Designing a minibinder against a bacterial endonuclease

An arginine projects from a helix of this bacterial endonuclease, with a second arginine right beside it. Nearby lie the open edge of a beta sheet, several tyrosines and a helical surface rich in lysine. A 63-residue minibinder meets this site by laying its third strand along the sheet edge. The structures and binding effects described here, however believable, are computed and have not been measured.

Target sequence: MSYYVYITSCTNHTLFYTGVTNNLIRRIFEHKNKITAGYTAKYNLDKLLYFEECEDPKSAIEREKQIKKYSQKKKIALIAKKNPGMDDLFDQILNW

Starting binder sequence: DIRMTIKEVKLFKRGNKYFFEAVAVVVDDEGNMEIYYFQFDEEDKEAILELAELAIDYLLSEQ

Predicted complex (target, then binder):
Amino acid sequence: MSYYVYITSCTNHTLFYTGVTNNLIRRIFEHKNKITAGYTAKYNLDKLLYFEECEDPKSAIEREKQIKKYSQKKKIALIAKKNPGMDDLFDQILNW
Amino acid sequence: DIRMTIKEVKLFKRGNKYFFEAVAVVVDDEGNMEIYYFQFDEEDKEAILELAELAIDYLLSEQ
Repeated sequence: MSYYVYITSCTNHTLFYTGVTNNLIRRIFEHKNKITAGYTAKYNLDKLLYFEECEDPKSAIEREKQIKKYSQKKKIALIAKKNPGMDDLFDQILNW
Repeated sequence: DIRMTIKEVKLFKRGNKYFFEAVAVVVDDEGNMEIYYFQFDEEDKEAILELAELAIDYLLSEQ
């Protein structure tokens, strides 16, 4: 079972959200379709901008801890290393 | 100076899977807000409980 640290955003990239999950495809699908009501549903954070695979949940949580200390500028720099176009990566992970 | 508030902690079963969700909000000294979300699902009850414990331990250590 793989674990993921991911970053999502709204359409105009003015708000970022960092999360940890063991089911990335399902999690992003739920964001896009507003299936799970909750605190985050009101923010339209449905574009997947970045993800990293981790071997275990402790590693994923520690990585999120590091990323939460990043400034917004540093988060943008992290995203740009693999996703310089700020494209929604969801279609890419659907083919896995 | 940095405050973390836990907004939601949920553990529930839906179909043949167990789900854990936790949401925390962190506000820094400048008033910037960030949202952190832990979401796991597992078919095995003991597996989801282990994940929940890891996430809760992390969140409690940050208070």

Every mutation is in the binder. Each mutant is made from the best design so far and compared with it.

What happens when E8K in the first strand is paired with F40L in the third?

Result: The modelled interaction gets weaker. Binder Glu8 originally rests against target Tyr39 and hydrogen bonds to its backbone, while binder Phe40 sits among target Tyr3, Val20, Thr21 and Asn22. The mutant cannot be placed reliably, and either mutation could be responsible.

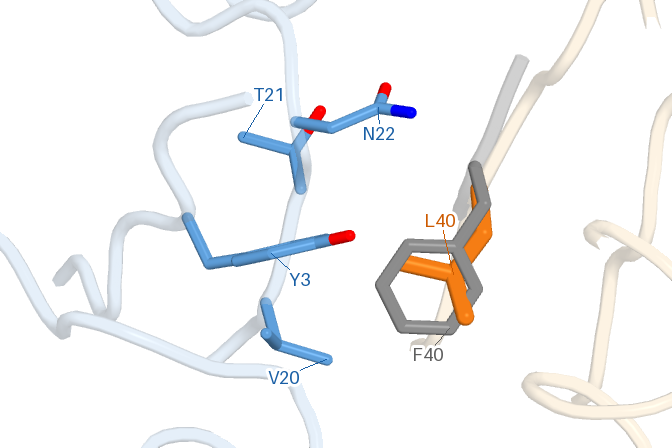
F40L is shown with the old side chain in gray, the new one in orange, and target Tyr3, Val20, Thr21 and Asn22 in blue. Throughout, dashed lines are the polar contacts of just the one model drawn; only those that persist from model to model count as bonds in the text.

How does I35N, in the third strand, fare?

Result: Computed binding goes down. Binder Ile35 lies against target Tyr17, Tyr39 and Tyr43. The mutant's position is uncertain, but a polar asparagine is probably a poor substitute for a hydrocarbon among these aromatic rings.

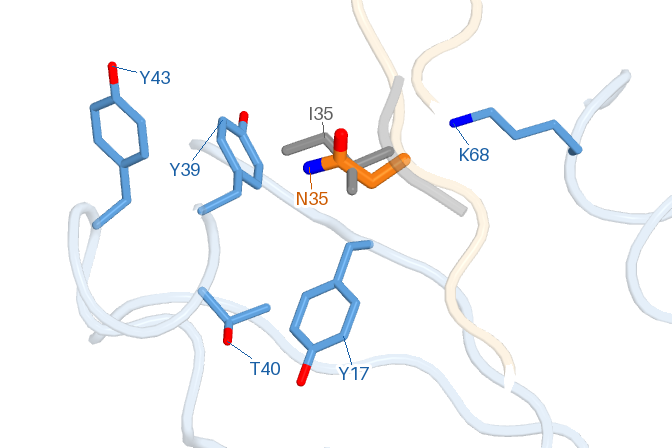
I35N is shown with target Tyr17, Tyr39, Thr40, Tyr43 and Lys68.

What does Q39D do, farther along the same strand?

Result: This mutant is predicted to bind far more tightly, and Q39D is carried forward. Binder Gln39 lies against target Arg27 and uses its backbone to hydrogen bond with target Val20 and Thr21. Aspartate keeps these contacts, adding salt bridges to target Arg26 and Arg27 and a backbone hydrogen bond to Asn22. Binder Asp41 also gains a hydrogen bond to target Asn23. A short side chain offering oxygen to the arginines seems to suit this spot, despite the like charge of target Glu30 nearby.

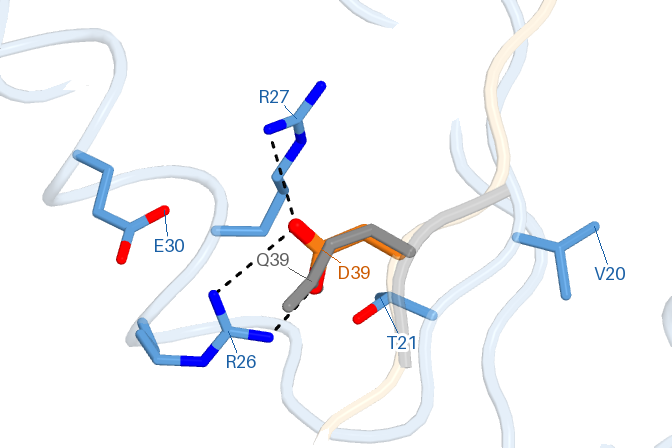
Q39D is shown with target Val20, Thr21, Arg26, Arg27 and Glu30.

What comes of combining F19Y in the second strand with D41E in the third?

Result: Predicted binding stays about the same, and neither mutation is kept. Either ring at binder position 19 leans on target Arg26. Glutamate at binder position 41 preserves aspartate's salt bridge to that arginine and its hydrogen bonds to target Asn22 and Asn23.

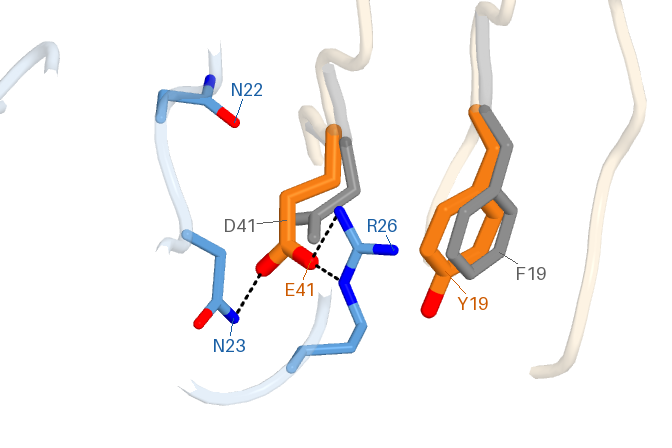
F19Y and D41E are shown with target Asn22, Asn23 and Arg26.

And what about D41E alone?

Result: Computed binding hardly moves, so aspartate stays. The longer side chain retains the same polar partners and also rests on target Asn23, while binder Glu8 loses its packing against target Tyr39. Either acid appears to serve here.

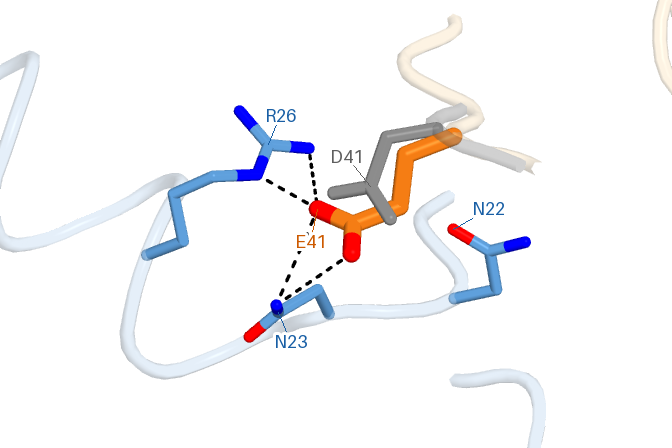
D41E is shown beside target Asn22, Asn23 and Arg26.

How does the design respond to L51F in its helix?

Result: It is predicted to bind more weakly. Leucine and phenylalanine both touch target Tyr3 and Pro57, so the contacts do not explain the difference.

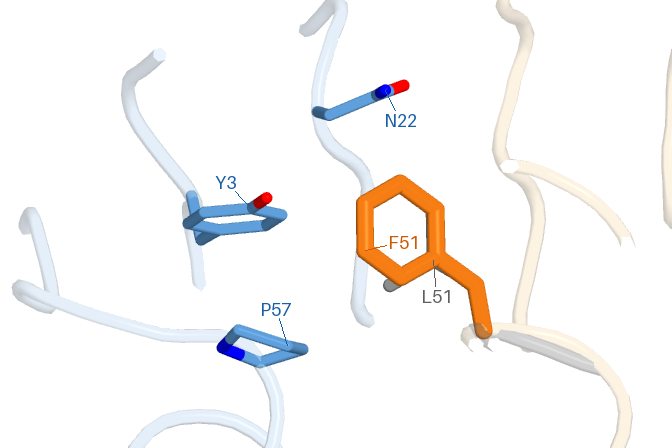
L51F is shown with target Tyr3, Asn22 and Pro57.

What is the effect of K7T, in the first strand, together with F40Y?

Result: The modelled interaction gets much weaker. Binder Lys7 lies along target Tyr39, which threonine only grazes. Binder Glu8 also loses its hold on target Gly38 and Tyr39, although binder Ile35 gains contact with that tyrosine. At binder position 40, tyrosine has the same neighbours as phenylalanine. The cost may come from the loosened target loop, the added hydroxyl, or both.

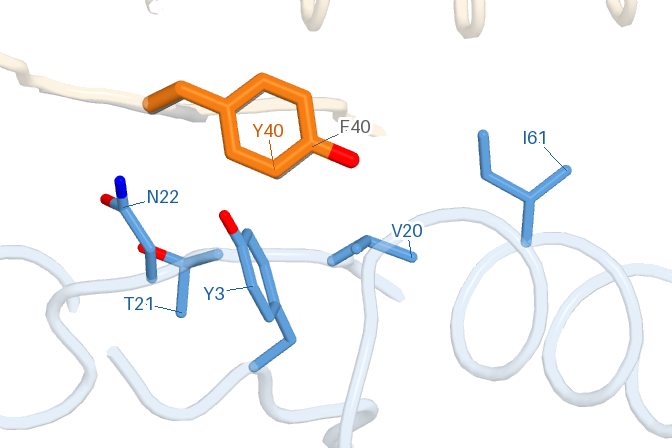
F40Y is shown with target Tyr3, Val20, Thr21, Asn22 and Ile61.

Where do the third-strand mutations E34W and F40L lead?

Result: Computed binding goes down sharply, leaving no trustworthy model of the complex. Binder Glu34 can no longer offer a salt bridge to target Lys75, and binder position 40 loses its ring. Their separate effects are unknown.

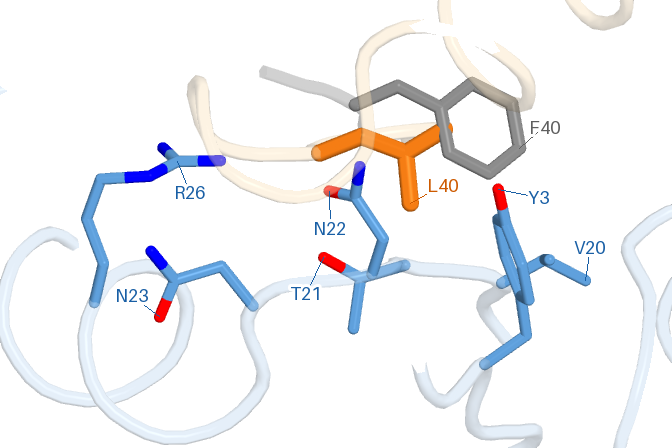
F40L is shown with the mutant laid onto the earlier design's pose, beside target Tyr3, Val20, Thr21, Asn22, Asn23 and Arg26.

What does F40S do on its own?

Result: It is expected to reduce affinity greatly, and here the loss belongs to one position. Where the mutant sits is unclear, but serine is probably too small and polar to cover the target surface around Tyr3 and Val20 as binder Phe40 does.

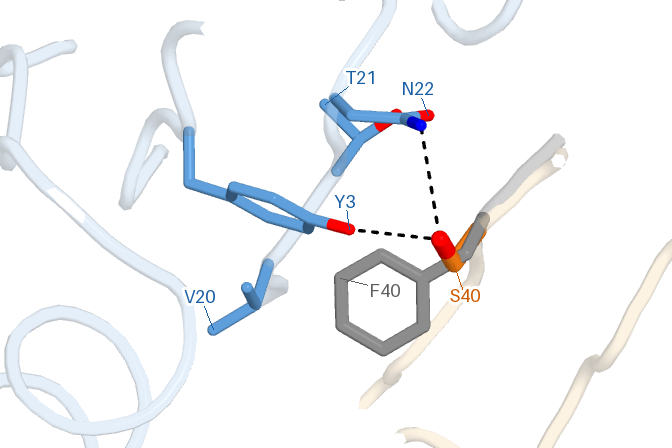
F40S is shown with target Tyr3, Val20, Thr21 and Asn22.

How does Y36L, also in the third strand, compare?

Result: The modelled interaction gets stronger, and Y36L joins Q39D in the best design so far. Binder Tyr36 touches target Thr18, Glu64 and Lys68, whereas leucine touches only Glu64. Elsewhere, binder Ile2 now reaches target Lys68 and Lys69, and binder Tyr58 hydrogen bonds to target Glu64, which loses contact with binder Phe38. The smaller side chain may let its neighbours settle more comfortably against the target helix.

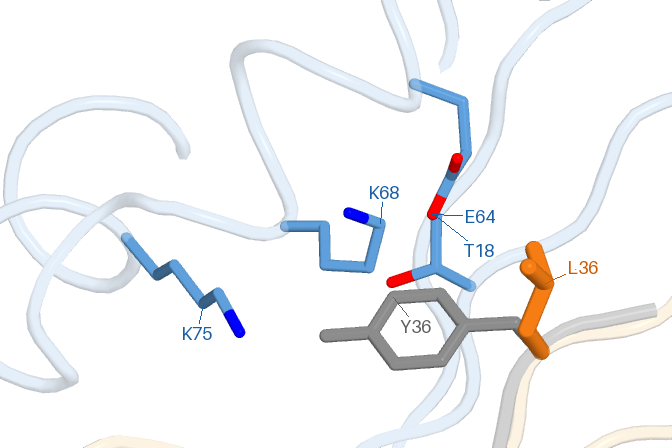
Y36L is shown with target Thr18, Glu64, Lys68 and Lys75.

What follows from I2K, in the loop at the binder's start?

Result: Expected affinity is essentially unchanged, and isoleucine stays. Binder Ile2 rests on target Lys68 and Lys69. Lysine keeps the former contact and hydrogen bonds to the backbone of target Lys68 and Tyr70, but brings its positive charge near target Lys75. Binder Ile35 also slips off target Tyr43, so gains and losses may cancel.

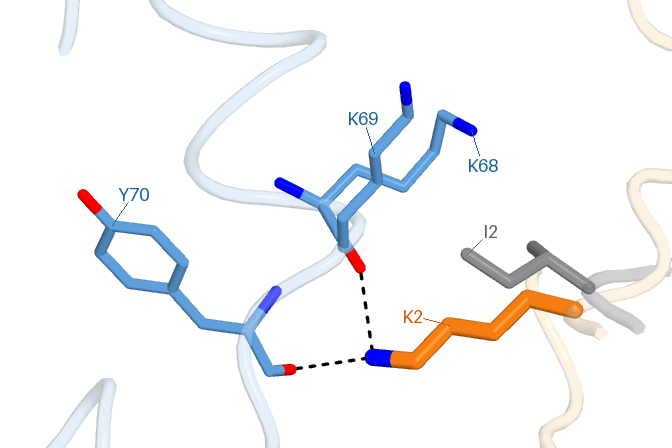
I2K is shown with target Lys68, Lys69 and Tyr70.

What about Y37E, in the middle of the third strand?

Result: Computed binding holds about level, and the mutation is not kept. Binder Tyr37 lies against target Tyr17, Arg27 and Thr40. Glutamate still touches Tyr17, hydrogen bonds to target Tyr6 and His31, and forms a salt bridge with Arg27, as binder Glu21 now does too. Backbone pairing with target Thr18 and Val20 persists. The new polar contacts may only repay the cost of drawing a charge out of water.

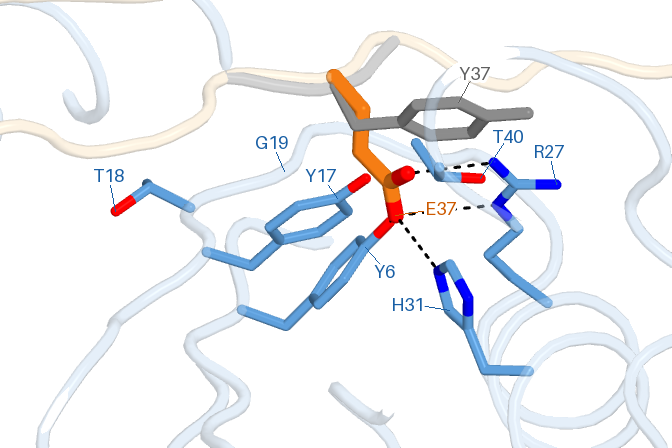
Y37E is shown with target residues including Tyr6, Tyr17, Arg27 and His31.

How do the helix mutations L54I and Y58R perform together?

Result: The pair is expected to reduce affinity. At binder position 54, isoleucine keeps leucine's contacts with target Pro57 and Lys58 and adds Ile61. At binder position 58, arginine still touches target Ile61 and Lys65, and replaces tyrosine's hydrogen bond to Glu64 with a salt bridge. These contacts do not account for the decline, and neither mutation can be singled out.

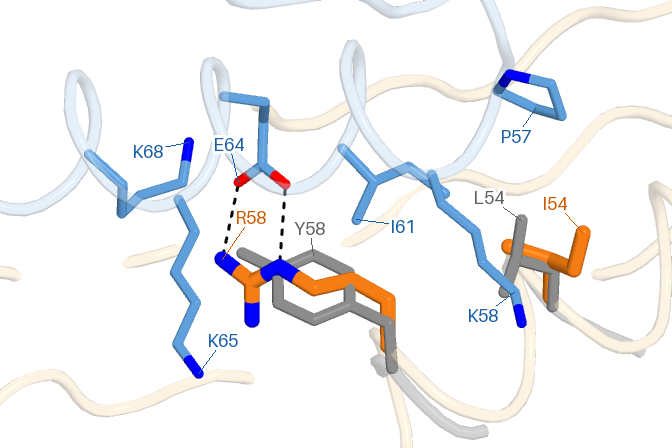
L54I and Y58R are shown with target Pro57, Lys58, Ile61, Glu64, Lys65 and Lys68.

What changes with F19K?

Result: The mutant is predicted to bind more weakly. Binder Phe19 offers a ring for target Arg26 to lie against. Lysine forms a salt bridge with target Glu30 but sets a positive charge beside that arginine. Lost packing and repulsion are likely causes, consistent with tyrosine being tolerated here earlier.

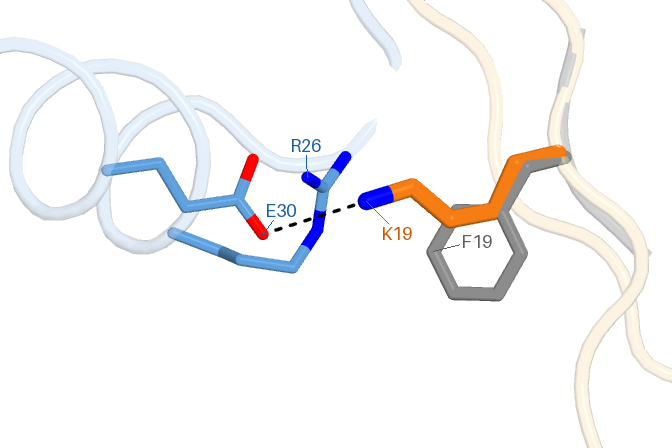
F19K is shown with target Arg26 and Glu30.

What happens when Y37G and D39S are made together?

Result: Computed binding goes up, and both are carried forward alongside Y36L. Glycine gives up the ring's contacts with target Tyr17, Arg27 and Thr40 but keeps the backbone pairing with Thr18 and Val20. Serine trades aspartate's salt bridge to target Arg26 for hydrogen bonding, loses the backbone bond to target Asn22, and removes a negative charge near target Glu30.

Around them, binder Ile35 gains contact with target Thr40 and binder Leu36 with target Lys68, while binder Ile2, Val23 and Tyr58 give up some interactions. Engaging Arg26 without repelling Glu30 may help, as may removing the bulky ring, but neither mutation is tested alone.

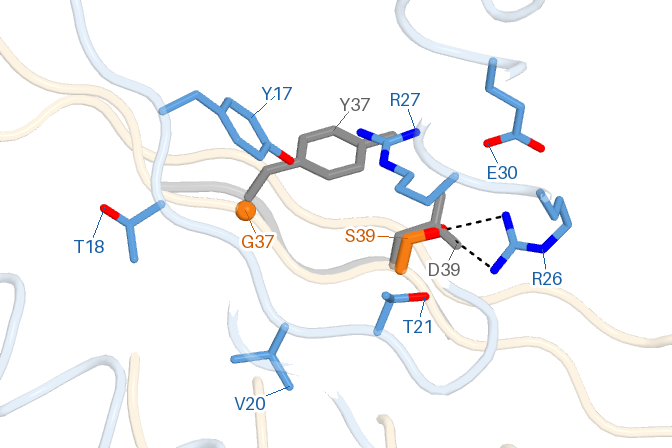
Y37G and D39S are shown with target Tyr17, Thr18, Val20, Thr21, Arg26, Arg27 and Glu30.

How do the neighbouring mutations F40Y and D41P fare?

Result: This mutant is predicted to bind far more weakly, and its placement is unreliable. Proline has neither the charge that binder Asp41 offers target Arg26 nor a backbone NH, which may matter for the hydrogen bond to target Asn22. The added hydroxyl at binder position 40 could also contribute.

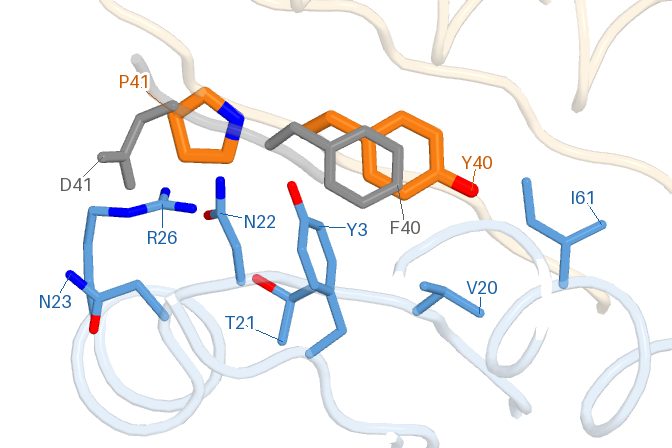
F40Y and D41P are shown with target residues including Tyr3, Val20, Asn22, Asn23 and Arg26.

What does D41E do now that serine occupies binder position 39?

Result: The modelled interaction is about as strong as before, and aspartate remains. Glutamate again preserves the links to target Asn22, Asn23 and Arg26, though binder Ser39 loses its backbone hydrogen bond to that arginine.

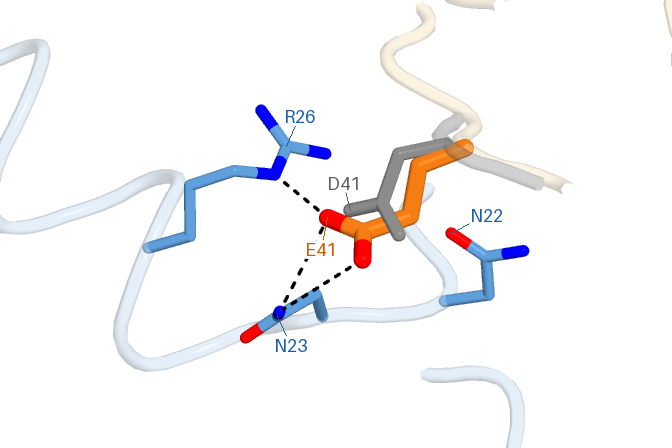
D41E is shown near target Asn22, Asn23 and Arg26.

What is the effect of N32M, early in the third strand, combined with D41P?

Result: Computed binding goes down steeply, with no dependable structure to inspect. Binder Asn32 only brushes target Gln72, whereas binder Asp41 is closely engaged with the target. Proline is therefore the likelier cause, although no mutant isolates it.

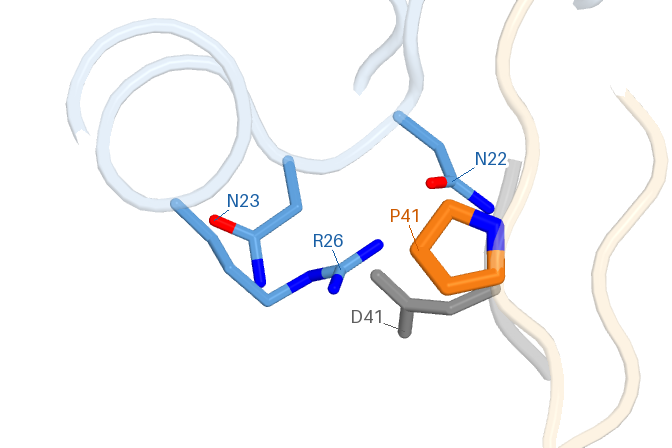
D41P is shown with target Asn22, Asn23 and Arg26.

The best design overall differs from the start by Y36L, Y37G and Q39S, the last by way of aspartate. It is predicted to bind far more tightly than the starting design, and its interface is modelled with confidence.

Final binder sequence: DIRMTIKEVKLFKRGNKYFFEAVAVVVDDEGNMEILGFSFDEEDKEAILELAELAIDYLLSEQ

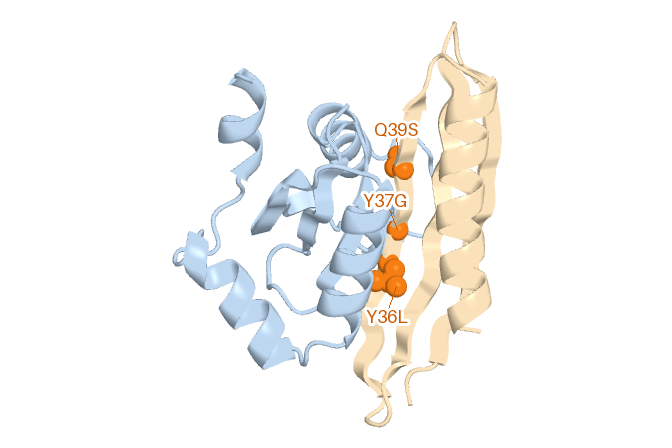
The whole final complex is shown with the target in pale blue, the binder in pale orange, and side chains that differ from the start as orange spheres.

The predictions favor a binder that extends the target's sheet, with the backbone of binder positions 35, 37 and 39 pairing with target Phe16, Thr18 and Val20. Along that binder strand, they favor hydrophobic Ile35 among the target's tyrosines, leucine over tyrosine at 36, and phenylalanine at 40 against target Tyr3 and Val20. Binder position 37 can do without a side chain, at least alongside Ser39.

Around target Arg26, the favored binder residues are an aromatic ring at 19, a short oxygen-bearing side chain at 39, and either acid at 41. On the flanks, binder Lys7 and Glu8 hold target Tyr39, binder Leu51, Leu54 and Tyr58 cover the target helix, and binder Glu34 and Glu62 pair with target lysines.

The predictions argue against asparagine at binder position 35, serine at 40, lysine at 19 and phenylalanine at 51. Proline at 41 and leucine or tyrosine at 40 also look best avoided, though each is seen only in combination with another mutation.